# Reshaping a nanobody against a Desulfonatronum nucleotidyltransferase family protein

The target is a nucleotidyltransferase family protein from Desulfonatronum.

Target sequence: MIEATTIDPATMQRYRETAKRRFDALARQRDERRTKAWEVAHAAGELLRRRFHARMVWVFGSLLQDGLFHDHSDVDVAALGLRQEDILKAVAAVTSLDSDISVDLVIFEDAPKSLRQIIQAEGRPV

Starting nanobody, numbered sequentially: QVQLVESGGGLVQVGGSLRLSCVVSGSDFEYYPIGWYRQAPGKRREMVADIGLFDDTNYAGSVKGRFTISRDNAKKTSYLQMNNVKPEDTGVYYCRLGGYESYWGQGTQVTVSS

Every structure and change in binding described here comes from computer prediction, not from laboratory measurement.

## Trial 1: Gly99Arg

The parent, meaning the best design so far, is initially the starting nanobody. Its CDR3 residue Gly99 grazes the target's Gln120 and Ala121. Does the Gly99Arg variant hold on as well?

Prediction: No, it holds on less well, and its position on the target is uncertain. Arginine may be too bulky here.

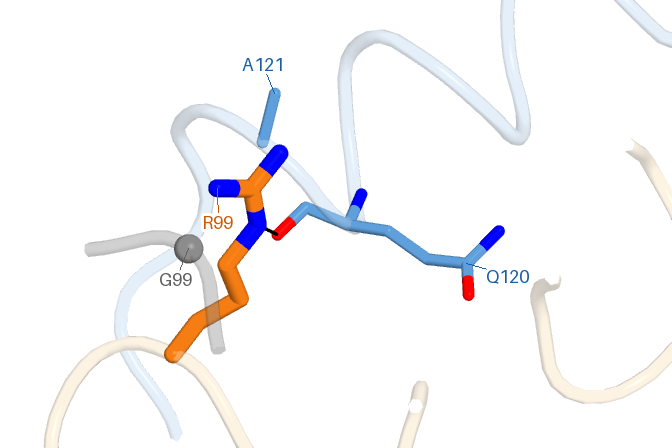
Gly99Arg beside target Gln120 and Ala121, with the old side chain gray, the new orange and target residues blue. In every panel, a dashed line is a polar contact in that particular model; the text goes by what most predictions agree on, which may be fewer bonds.

## Trial 2: Asp56Tyr

Asp56, in CDR2, rests against the target's Lys113 and forms a salt bridge with its Arg116. What is the net effect of Asp56Tyr?

Prediction: A large loss in binding, with no reliable pose. Uncharged tyrosine cannot make the salt bridge, a likely cause.

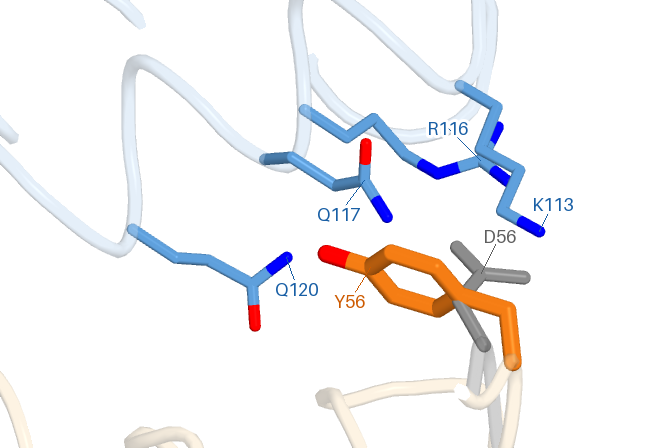
Asp56Tyr, overlaid on the parent's pose, with target Lys113, Arg116, Gln117 and Gln120.

## Trial 3: Asn58Tyr

Asn58, in CDR2, only brushes the target's Gln117. Is Asn58Tyr better, worse or the same for binding?

Prediction: Worse, and the variant cannot be placed with confidence. So slight an original contact does little to explain the loss.

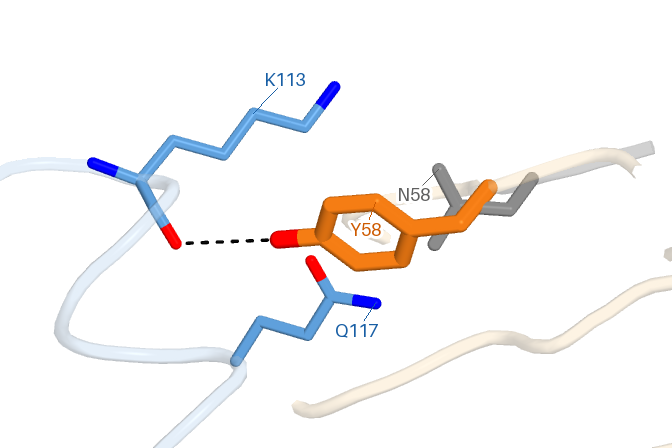
Asn58Tyr with target Lys113 and Gln117.

## Trial 4: Tyr32Gly, Leu53His and Asn58Phe

Tyr32, in CDR1, lies against the target's Met56. Leu53, in CDR2, meets target Phe108 and Gln120, with a backbone hydrogen bond to the latter, while Asn58 skims target Gln117. Does replacing all three outperform the parent?

Prediction: No, it underperforms badly, with no dependable pose. Losing hydrophobic contact at positions 32 and 53 could contribute, but no replacement can be singled out.

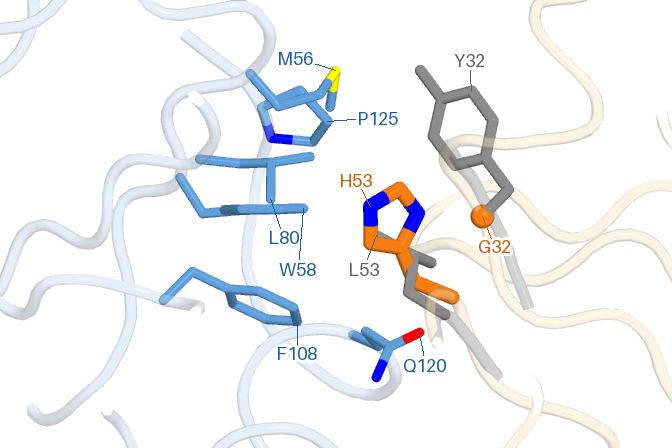
Leu53His and Tyr32Gly, overlaid on the parent's pose, with target Met56, Trp58, Leu80, Phe108 and Gln120.

## Trial 5: Leu53Pro, Phe54Tyr and Tyr100Trp

Next to Leu53, Phe54 touches the target's Phe108, Glu109 and Arg116. In CDR3, Tyr100 lies along target Leu64 and Glu122 to Arg124, and bonds backbone to backbone with target Ala121. Would these replacements hurt the grip?

Prediction: Yes, binding would weaken, and the pose is unclear. Proline might distort CDR2, or the larger aromatics might fit poorly.

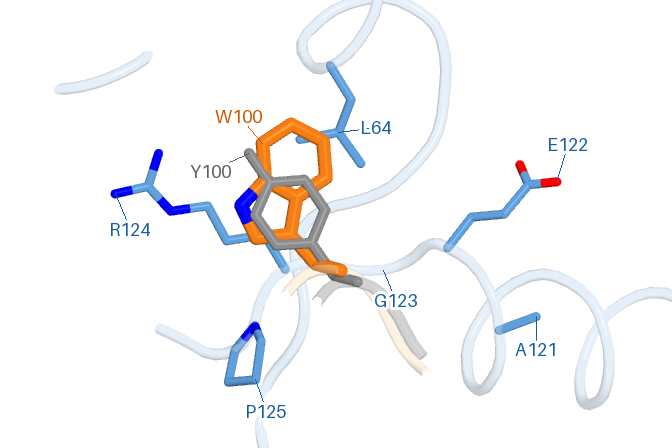
Tyr100Trp with target Leu64 and Ala121 to Pro125.

## Trial 6: Asp56Gly

Glycine removes the side chain that meets the target's Lys113 and Arg116. How does Asp56Gly alter recognition?

Prediction: Recognition worsens sharply, leaving no trustworthy pose. Since both large and tiny replacements fare badly, the missing negative charge probably matters more than size.

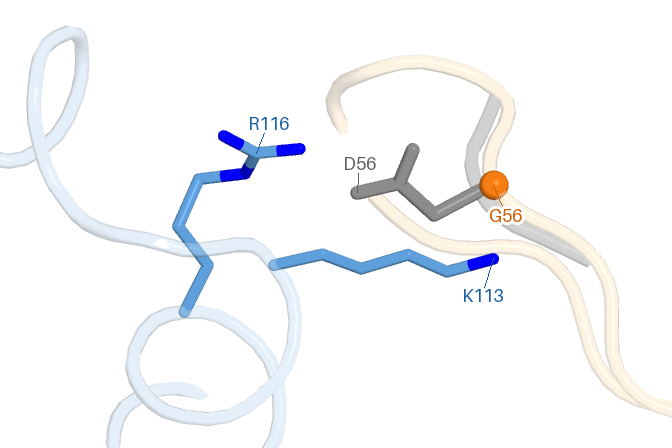
Asp56Gly, overlaid on the parent's pose, with target Lys113 and Arg116.

## Trial 7: Tyr31Leu

Tyr31, in CDR1, presses against the target's Arg55, Met56 and Leu80. Does the Tyr31Leu variant hold on as well as before?

Prediction: Yes, and far better, so it becomes the parent. Leu31 touches the same residues only lightly. The binder's Glu30 gains a salt bridge with target Arg55, while its Tyr100 leaves target Leu64. The smaller side chain may let CDR1 settle and the charges pair.

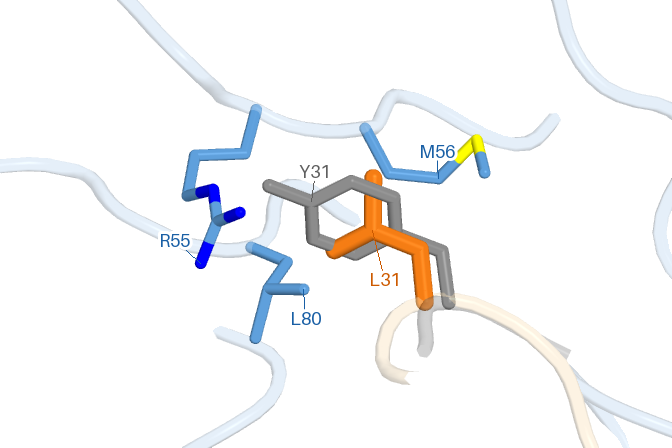
Tyr31Leu with target Arg55, Met56 and Leu80.

## Trial 8: Phe54Leu

Phe54 sits against the target's Phe108, Glu109 and Arg116. What is the net effect of Phe54Leu on binding?

Prediction: Essentially none, and the parent stays. Leucine reaches the same residues, suggesting that the aromatic ring is dispensable in this setting.

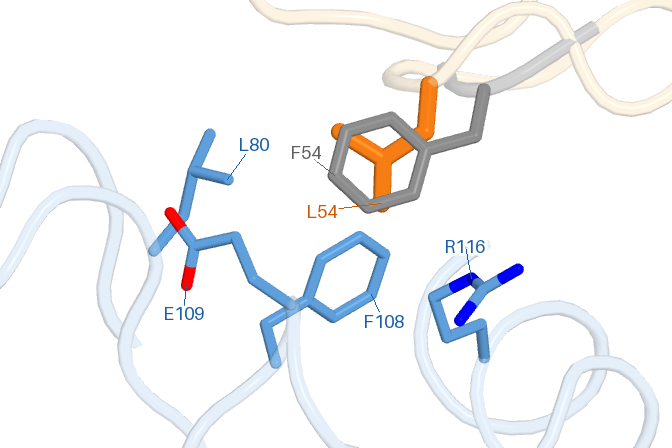
Phe54Leu with target Leu80, Phe108, Glu109 and Arg116.

## Trial 9: Pro33Leu

Pro33, in CDR1, leans on the target's Gln120. Is Pro33Leu better, worse or the same for binding?

Prediction: Better, and it is carried forward. Leu33 keeps that contact. The binder's Leu31 now nestles against target Met56, its Leu53 reaches target Leu80, and its Asp50 hydrogen-bonds to target Gln117, although its Tyr100 stops resting on target Gly123. Removing proline's constraint may help the loops settle.

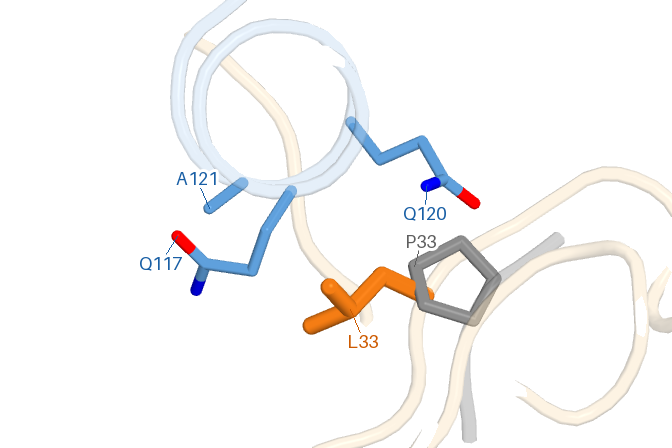
Pro33Leu with target Gln117, Gln120 and Ala121.

## Trial 10: Phe54Leu with Leu33 in place

Phe54 still contacts the target's Phe108, Glu109 and Arg116. Does Phe54Leu outperform this parent?

Prediction: No, it underperforms by a wide margin. Leu54 keeps those contacts, but the binder's Leu53 loses target Leu80, and its Arg96 and Gly99 lose hydrogen bonds to target Ala121 and Gln120, respectively. New contacts, from binder Asn58 to target Gln117 and binder Tyr100 to target Gly123, apparently do not compensate. The effect of Leu54 seems to depend on the surrounding sequence.

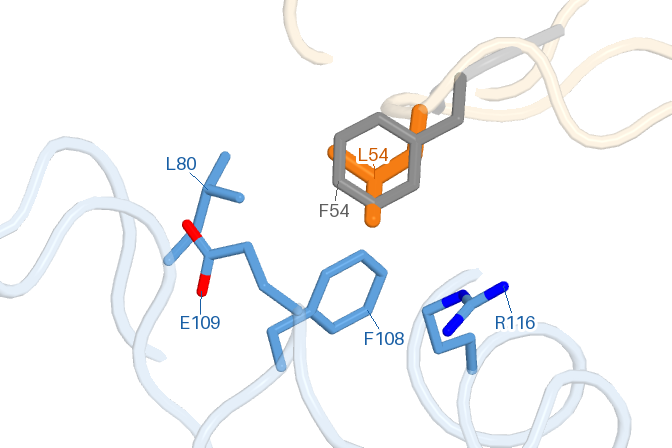
Phe54Leu with target Leu80, Phe108, Glu109 and Arg116.

## Trial 11: Tyr100Asn

In this parent, Tyr100 lies against the target's Leu64 and Arg124 and bonds backbone to backbone with its Glu122 and Gly123. Would Tyr100Asn hurt the grip?

Prediction: Yes, it would weaken binding. Asn100 keeps the bonds and the Arg124 contact but misses Leu64. The binder's Leu31 trades target Met56 for a backbone hydrogen bond to target Gln120. The ring probably adds useful hydrophobic contact.

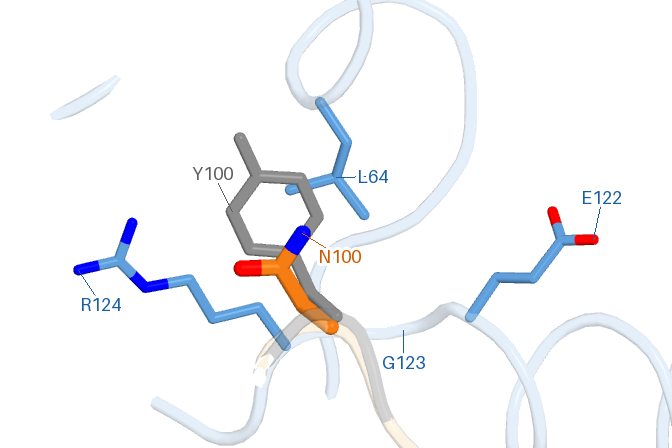
Tyr100Asn with target Leu64, Glu122, Gly123 and Arg124.

## Trial 12: Leu53Arg

Leu53 now sits among the target's Trp58, Leu80, Phe108 and Gln120, keeping its backbone bond to Gln120. How does Leu53Arg alter recognition?

Prediction: Recognition worsens greatly, and no convincing pose emerges. This mostly hydrophobic patch probably cannot accommodate a long, charged side chain.

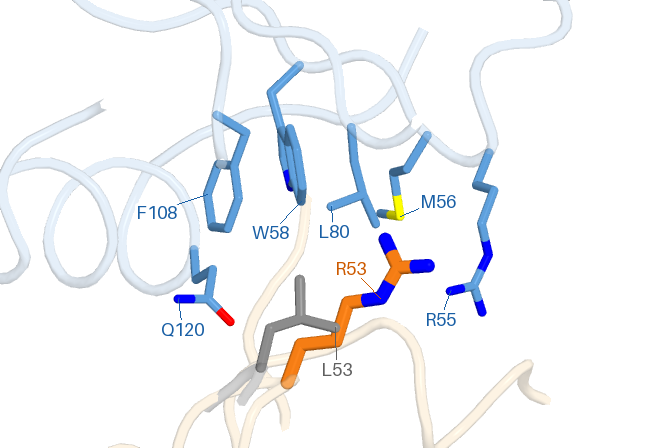
Leu53Arg, overlaid on the parent's pose, with target Trp58, Leu80, Phe108 and Gln120.

## Trial 13: Gly99Ser

Gly99 now bonds backbone to backbone with the target's Gln120 and Ala121. Does the Gly99Ser variant hold on as well?

Prediction: No, less well. Ser99 still bonds to both backbones and rests on Ala121, but contacts shift elsewhere. The binder's Leu31 loses target Met56, its Asp50 loses target Gln117, and its Thr57 switches a backbone bond from target Lys113 to Gln117. Even a small side chain may disturb this close approach.

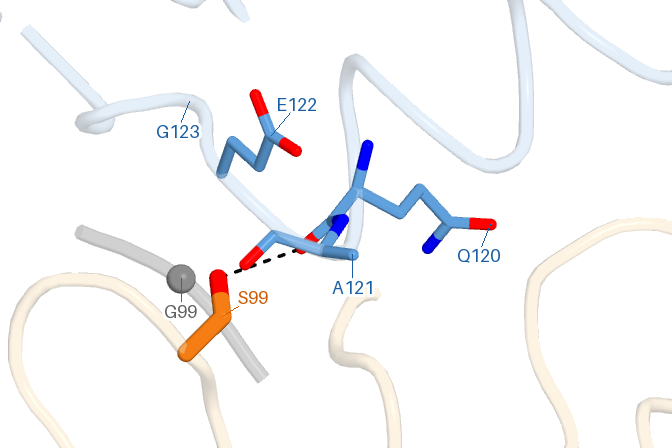
Gly99Ser with target Gln120 to Gly123.

## Trial 14: Leu53Ile, Phe54Leu and Glu101Asp

Leu53 and Phe54 cover the patch around the target's Phe108, while Glu101, in CDR3, forms a salt bridge with target Arg124. What is the net effect of replacing all three?

Prediction: A net gain in binding, making this the parent. Ile53 keeps target Trp58, Leu80, Phe108 and the Gln120 bond. Leu54 retains target Phe108 and Arg116, while Asp101 has no stable contact. The binder's Leu31 gains target Arg55, and its Asn58 bonds to target Gln117. Ile53 and Leu54 may fit well together, but the credit cannot be divided.

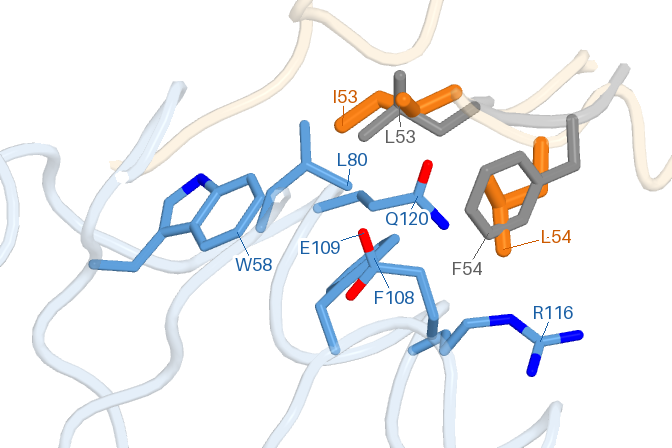
Leu53Ile and Phe54Leu with target Trp58, Leu80, Phe108 and Arg116.

## Trial 15: Leu33Ser, Leu54Gln and Arg96Phe

Leu33 touches the target's Gln120, Leu54 meets its Phe108 and Arg116, and Arg96, in CDR3, hydrogen-bonds to its Ala121 backbone. Is this variant better, worse or the same for binding?

Prediction: Much worse, with no reliable placement. Both leucines give way to polar residues, and phenylalanine's side chain cannot donate a hydrogen bond. Any of these could be responsible.

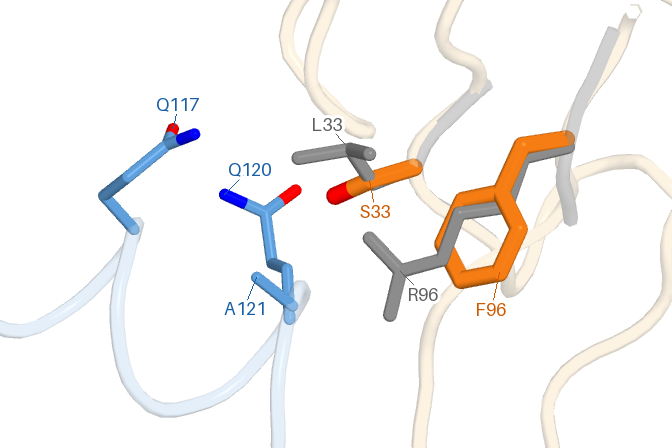
Arg96Phe and Leu33Ser, overlaid on the parent's pose, with target Gln117, Gln120 and Ala121.

## Trial 16: Tyr32Pro, Thr57Asp and Gly99Ile

Tyr32 rests on the target's Met56. Backbone hydrogen bonds link Thr57, in CDR2, to target Lys113, and Gly99 to target Gln120 and Ala121. Does this variant outperform the parent?

Prediction: No, it falls far short. Pro32 touches target Met56, Trp58 and Gln120, but Asp57 has no lasting contact and Ile99 meets only target Pro125. The lost hydrogen bonds may outweigh the added contacts, though no replacement is isolated.

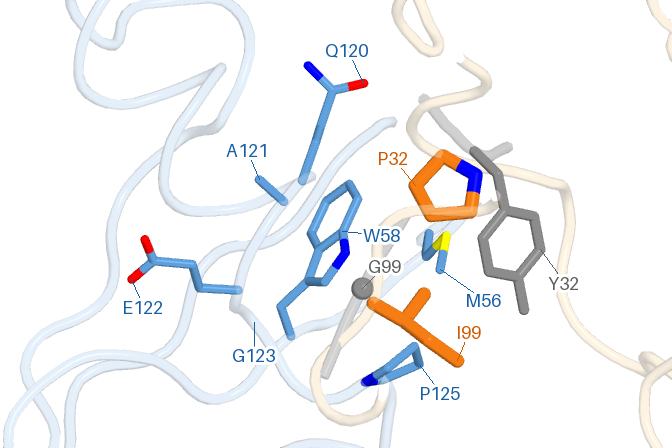
Gly99Ile and Tyr32Pro with target Met56, Trp58, Gln120, Ala121 and Pro125.

## What does this target want from a binder?

The best design, from trial 14, carries Tyr31Leu, Pro33Leu, Leu53Ile, Phe54Leu and Glu101Asp. It has a confidently modelled interface and is predicted to bind far better than the starting nanobody.

Final sequence: QVQLVESGGGLVQVGGSLRLSCVVSGSDFELYLIGWYRQAPGKRREMVADIGILDDTNYAGSVKGRFTISRDNAKKTSYLQMNNVKPEDTGVYYCRLGGYDSYWGQGTQVTVSS

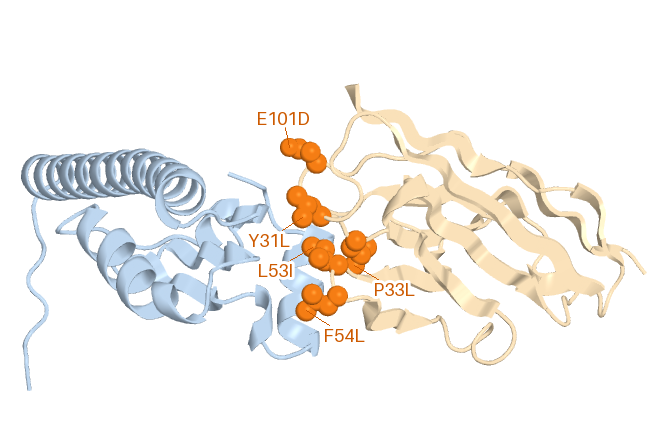
The final complex, with the target pale blue, the binder pale orange and changed side chains as orange spheres.

In CDR1, the predictions favor leucine at 31, beside target Arg55 and Met56, and at 33, against target Gln120. In CDR2, they favor leucine or isoleucine at 53 for the patch of target Trp58, Leu80 and Phe108, and a hydrophobic residue at 54, where leucine's value depends on context. Asp56 supplies a negative charge for target Arg116, while the binder's Asp50, Thr57 and Asn58 add hydrogen bonds along the same helix.

In CDR3, the predictions favor Gly99 and Tyr100, whose backbones bond to target Gln120 through Gly123, with the binder's Arg96 bonding alongside. They argue against any side chain at 99, arginine at 53, a bulky aromatic at 58, and losing either the charge at 56 or the ring at 100.